Mutating a minibinder against a Variovorax nuclear transport factor 2 family protein

The target is a nuclear transport factor 2 family protein from Variovorax, possibly one domain of it. The site combines a helical face with neighboring strands and loops.

Target sequence: MTSTSNDDLLAQVVFASTQAGEQIMRRDGTLPPLGIAFLGEAANFQVLNPLEEDGAKDLGGERLQERVHERLCAIAQQRDDVLAVSTVLYKRERGRIYVQVELPDEVLRPLAFAVARVNGVWTVSDSWMPLHHFVAAPVFAR

Starting binder, 72 residues: SRSRLARLLEEGRMSRRELRRYLVKKGSVGLIELIMSIFEALFDEEDREEFISRFEKEVAEVLEELEEEEEE

Nothing here is tested at the bench: structures and effects on binding are all model predictions. Each design mutates the best binder so far, the parent, and is compared with it. Numbered positions always refer to the binder.

1. Q: What comes of L to I at position 5, A to G at position 6 and M to E at position 36? A: The design ranks level with the parent, which stays. In the first helix, binder I5 gains a backbone hydrogen bond to target D7 but loses packing on target A11. Positions 6 and 36 contribute little contact before or after.

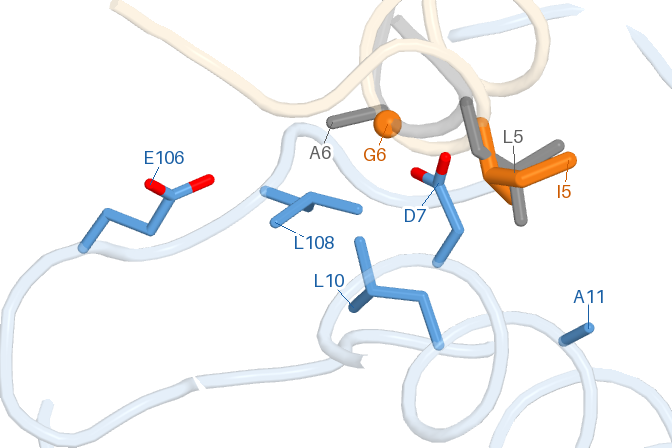
L to I at position 5 and A to G at position 6 near target D7, L10 and A11, with old side chains gray, new ones orange and target residues blue. Only one of the repeated predictions is pictured each time, with dashes for its possible hydrogen bonds; the description keeps to bonds found in a majority of the models.

2. Q: What about A to I at position 6 alone? A: The rank is essentially unchanged, and the parent stays. Isoleucine packs against target L10, which alanine only grazed, but lost packing on target A11 and Q12 may offset that.

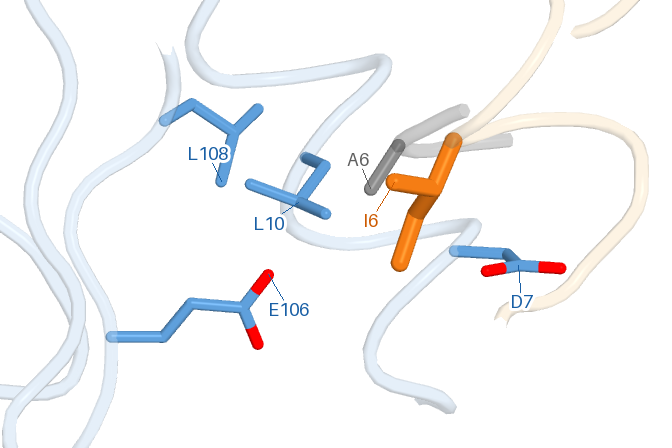
A to I at position 6, near target D7 and L10.

3. Q: How do A to Q at position 6 and I to L at position 38 fare? A: They are computed to be neutral and are not kept. Binder Q6 reaches target L10 and hydrogen-bonds to target E106, while binder L38, in the third helix, adds target A20 and F45. The extra contacts bring no clear gain.

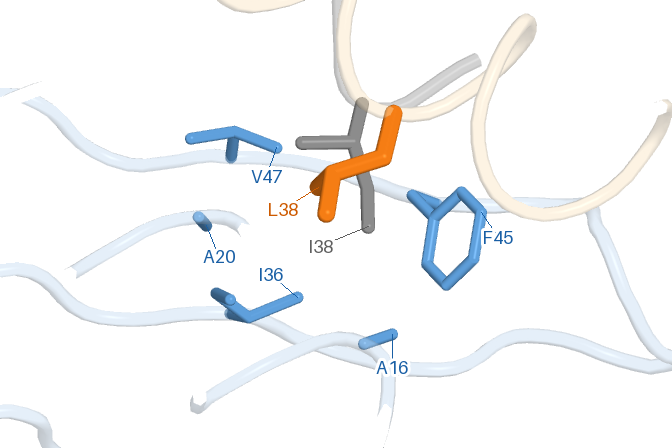
I to L at position 38, near target A16, A20 and F45.

4. Q: What follows from S to G at position 3, L to I at position 5 and A to Q at position 6? A: This ranks higher and becomes the parent. Position 3 loses its hydrogen bond to target D7, but the backbone at positions 4, 5 and 6 now bonds to it, plausibly anchoring the helix's start. Binder Q6 again reaches target L10 and E106. No single mutation can be credited.

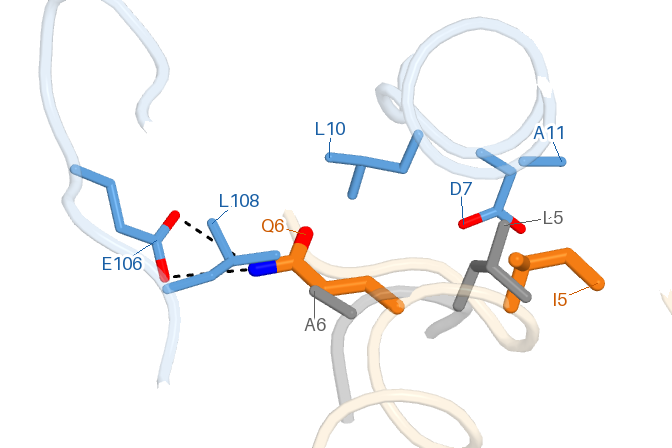
A to Q at position 6 and L to I at position 5, near target D7, L10 and E106.

5. Q: And S to K at position 37 with I to L at position 38? A: The pair is computed to be favorable and is carried forward. Binder K37 loses serine's hydrogen bond to target A43, while binder L38 extends its packing from target A16 and F45 to A20 and I36. Leucine may fill this hydrophobic patch better, though it brought no gain in design 3.

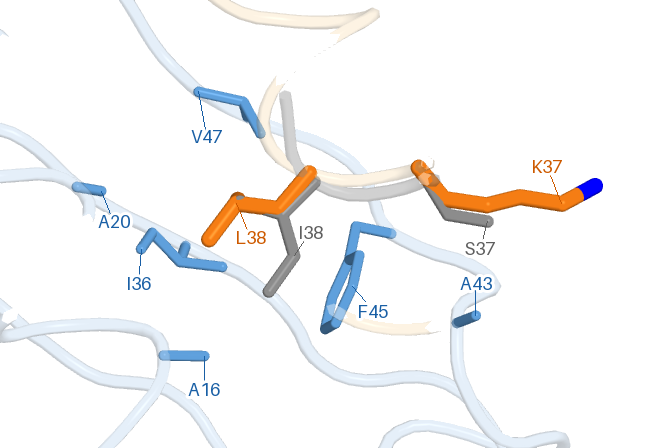
I to L at position 38 and S to K at position 37, near target A20, I36, A43 and F45.

6. Q: What happens with G to R at position 3, L to Q at position 34 and L to V at position 38? A: The design ranks far lower and is dropped. Binder Q34 loses target A16 and A43, binder V38 retains only target F45, and binder R3 makes little contact. A polar residue and a shorter one probably leave the hydrophobic patch poorly covered.

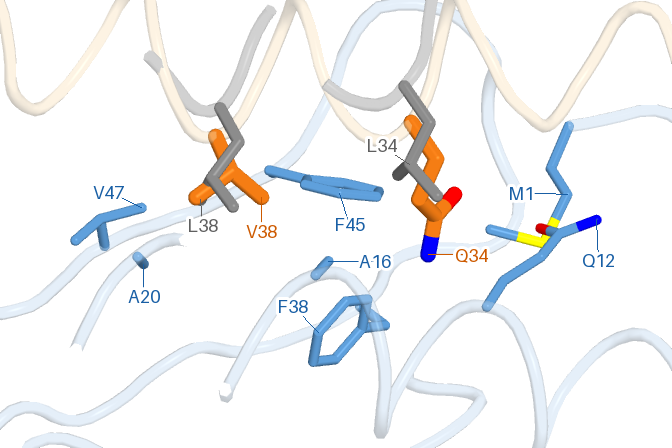
L to Q at position 34 and L to V at position 38, near target Q12, A16 and F45.

7. Q: How does the binder take Y to L at position 22 and L to D at position 42? A: These are computed to be strongly unfavorable, so the parent stays. In the second helix, losing tyrosine removes a hydrogen bond and packing with target D8. Binder D42 gives up target A20 and V47 and sits near target E52, a like charge. Either mutation could be responsible.

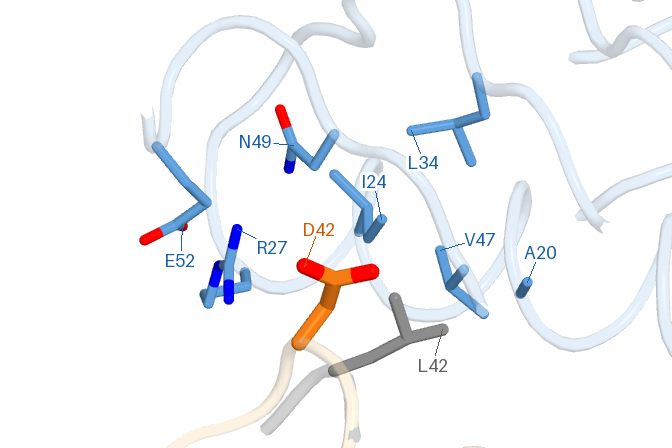
L to D at position 42, near target A20, V47 and E52.

8. Q: What of E to Q at position 10, R to E at position 17 and R to L at position 54? A: Together they rank much lower and are discarded. Like-charge pairings with target E106 and R26 disappear, binder Q10 hydrogen-bonds to target R109, and position 17 keeps its backbone bond to target D126. These contacts explain little, although placing glutamate near that aspartate may be costly.

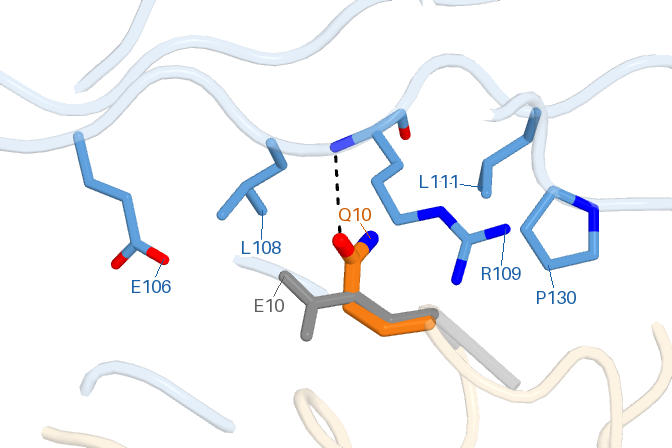
E to Q at position 10, near target E106, L108 and R109.

9. Q: Where do L to I at position 19 and E to K at position 33 lead? A: To a lower rank, leaving the parent in place. Binder I19 keeps target A11 and V14 but loses target W128, while position 33 remains peripheral. Branching nearer the backbone may fit less well here.

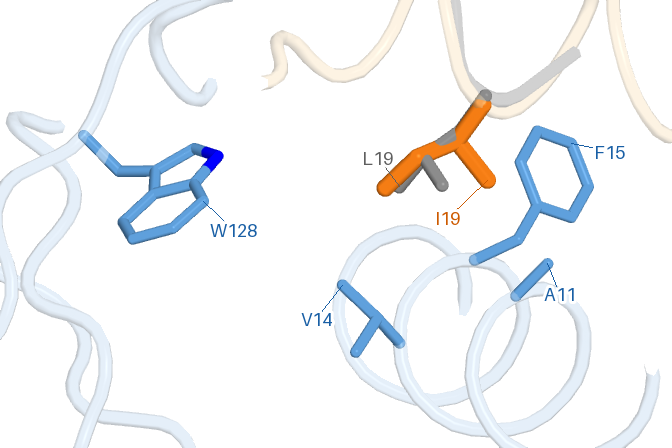
L to I at position 19, near target A11, V14 and W128.

10. Q: What does R to Q at position 20 do? A: It is computed to be favorable and joins the parent. Both side chains pack against target F15, so the contacts do not explain the gain. A neutral residue may simply suit this aromatic neighbor better.

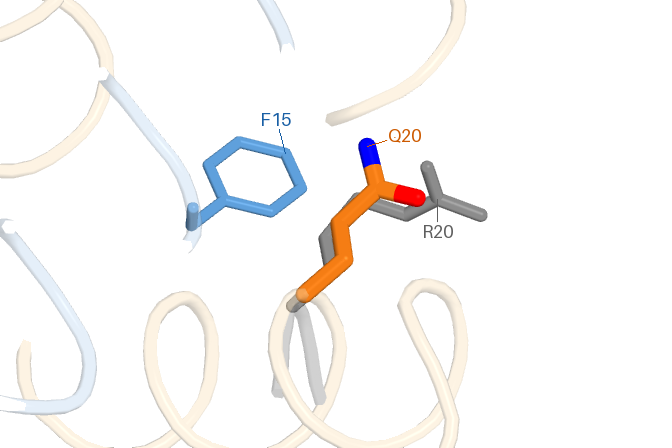
R to Q at position 20, beside target F15.

11. Q: What if Q to A at position 6, Q to R at position 20 and L to I at position 38 restore the starting residues? A: The design ranks far lower and is set aside. Binder A6 loses the hydrogen bonds to target D7 and E106, and binder I38 loses target A16, A20 and I36 while picking up F45. Binder R20 still meets target F15, but undoes design 10's gain.

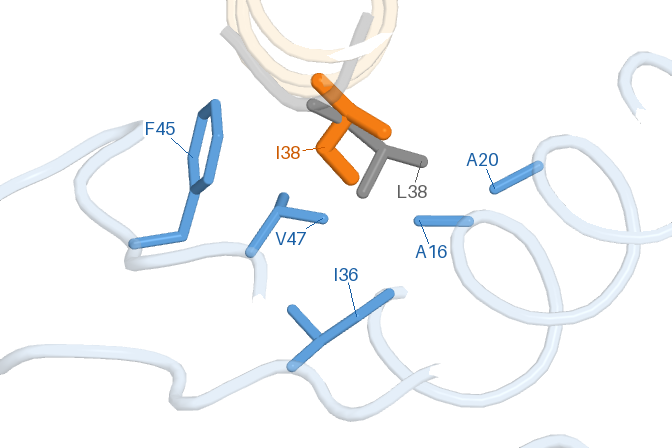
L to I at position 38, near target A16, A20, I36 and F45.

12. Q: How about L to I at position 19, L to F at position 38 and D to E at position 47? A: The set is computed to be markedly unfavorable and is not kept. Binder E47 loses aspartate's salt bridge to target R27, and binder R16 its hydrogen bond to target Q19. Binder I19 and F38 each gain a contact, so more touching need not mean a better fit.

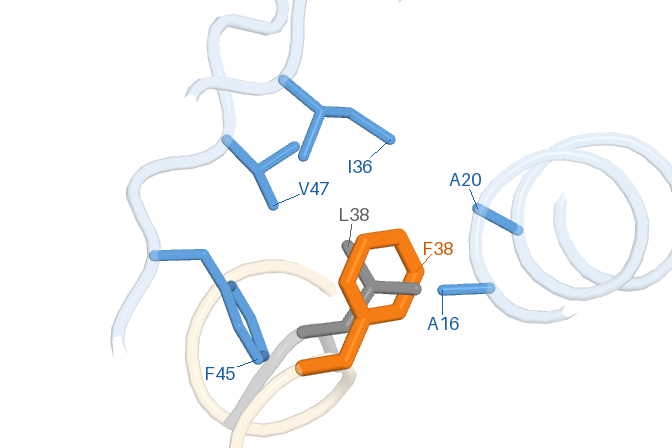
L to F at position 38, near target A16, A20, I36 and F45.

13. Q: What results from L to F at position 9, E to N at position 10 and G to L at position 12? A: A much lower rank, and the parent stays. Binder F9 reaches target L111 but loses both packing and a backbone hydrogen bond with target W128. Binder M14 and L19 also lose that tryptophan, a likely cause. Positions 10 and 12 make little or no contact.

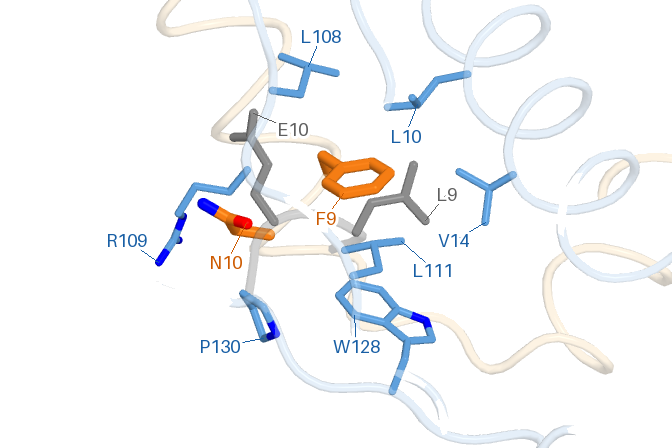
L to F at position 9 and E to N at position 10, near target R109, L111 and W128.

14. Q: What is the effect of L to I at position 9 alone? A: It is computed to be unfavorable and is dropped. Isoleucine keeps leucine's contacts with target L10, V14 and W128 and adds target L111. Only binder K26's packing on target D8 is lost, leaving the cause unclear.

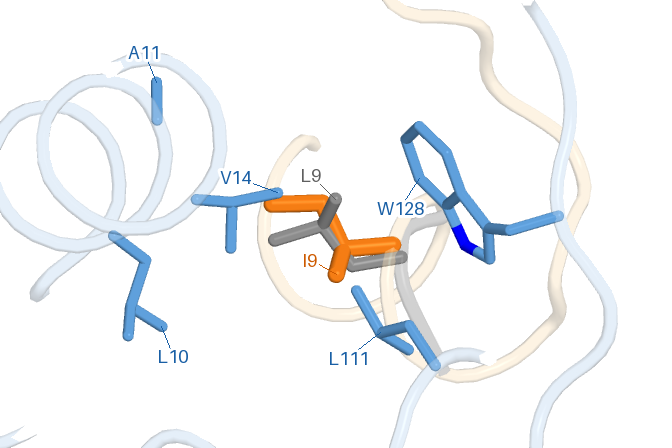
L to I at position 9, near target V14, L111 and W128.

15. Q: What do F to Y at position 39, A to Q at position 41 and F to L at position 51 bring? A: The design ranks higher and becomes the parent. Binder Y39 hydrogen-bonds to target Q19 while still packing on target Q23, from which binder L51 withdraws. Binder Q41 hydrogen-bonds to the strand backbone at target F45 and V47. These polar matches plausibly help, though none is tested separately.

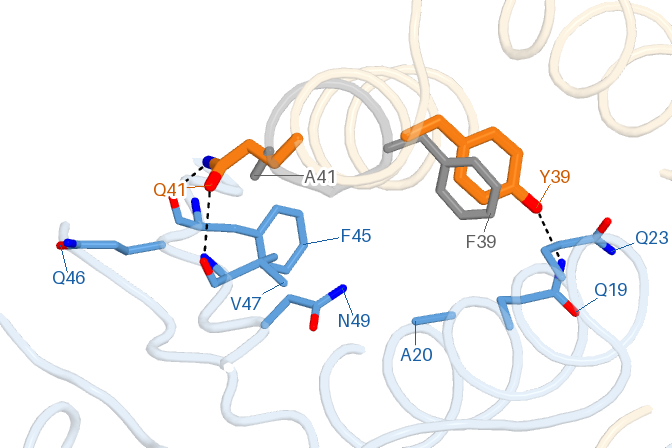
A to Q at position 41 and F to Y at position 39, near target Q19, Q23, F45 and V47.

16. Q: How do S to Y at position 1, K to D at position 26 and K to I at position 37 compare? A: They rank lower, and the parent stays. Binder D26 loses lysine's salt bridge to target D8, and binder Y22's hydrogen bond there also goes, suggesting that an acid is unwelcome. Binder I37 loses target A43, while binder Y1 packs on target S3.

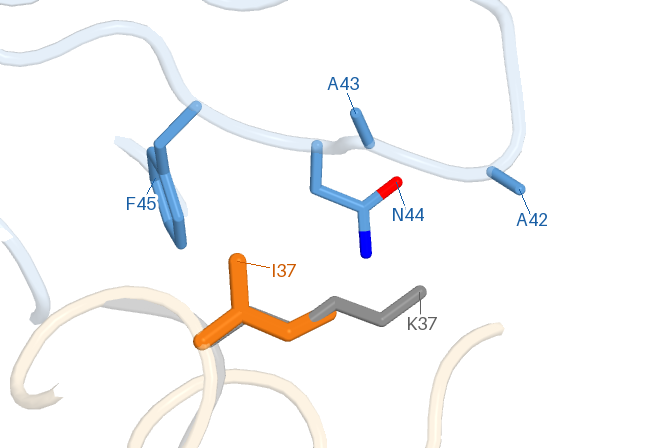
K to I at position 37, near target A43 and F45.

17. Q: What about L to I at position 9 with E to D at position 10? A: The pair is computed to be neutral and is not adopted. Binder I9 again adds target L111. Binder D10 remains near the like-charged target E106 and trades packing on target L108 for a backbone hydrogen bond to target R109, perhaps offsetting isoleucine's earlier cost.

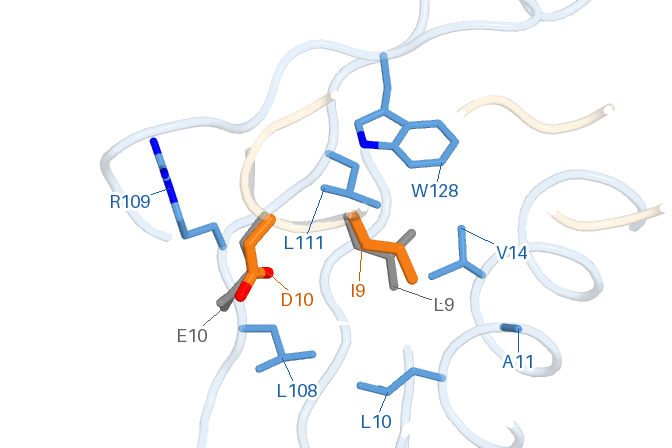
L to I at position 9 and E to D at position 10, near target L108, R109 and L111.

The best overall is design 15, which ranks far higher than the start and has a confidently predicted interface. It accumulates the mutations of designs 4, 5, 10 and 15.

Final binder: SRGRIQRLLEEGRMSRRELQRYLVKKGSVGLIELIMKLYEQLFDEEDREELISRFEKEVAEVLEELEEEEEE

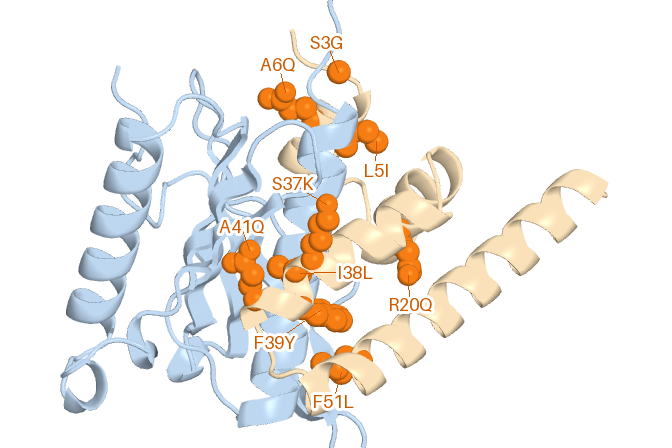
The final complex, with the target pale blue, the binder pale orange and side chains that differ from the start as orange spheres.

What does this target want from a binder? The predictions favor a hydrophobic center: leucines at positions 9 and 19 against target V14 and W128, and at positions 34, 38 and 42 across target A16, A20, F45 and V47. Beside target F15, they favor glutamine over arginine at position 20.

Around that center, they favor polar partners: the first helix's backbone for target D7, glutamine at position 6 for target E106, tyrosine at 22 and lysine at 26 for target D8, tyrosine at 39 for target Q19, and glutamine at 41 for the strand backbone. Binder R16, never mutated, holds target E22, V124 and D126.

The predictions argue against isoleucine at position 19 or alone at 9, phenylalanine at 9, replacing leucine at 38, polar residues at 34 or 42, and new acids near target acids. Most of these lessons come from combined mutations, so they are tentative for any single position.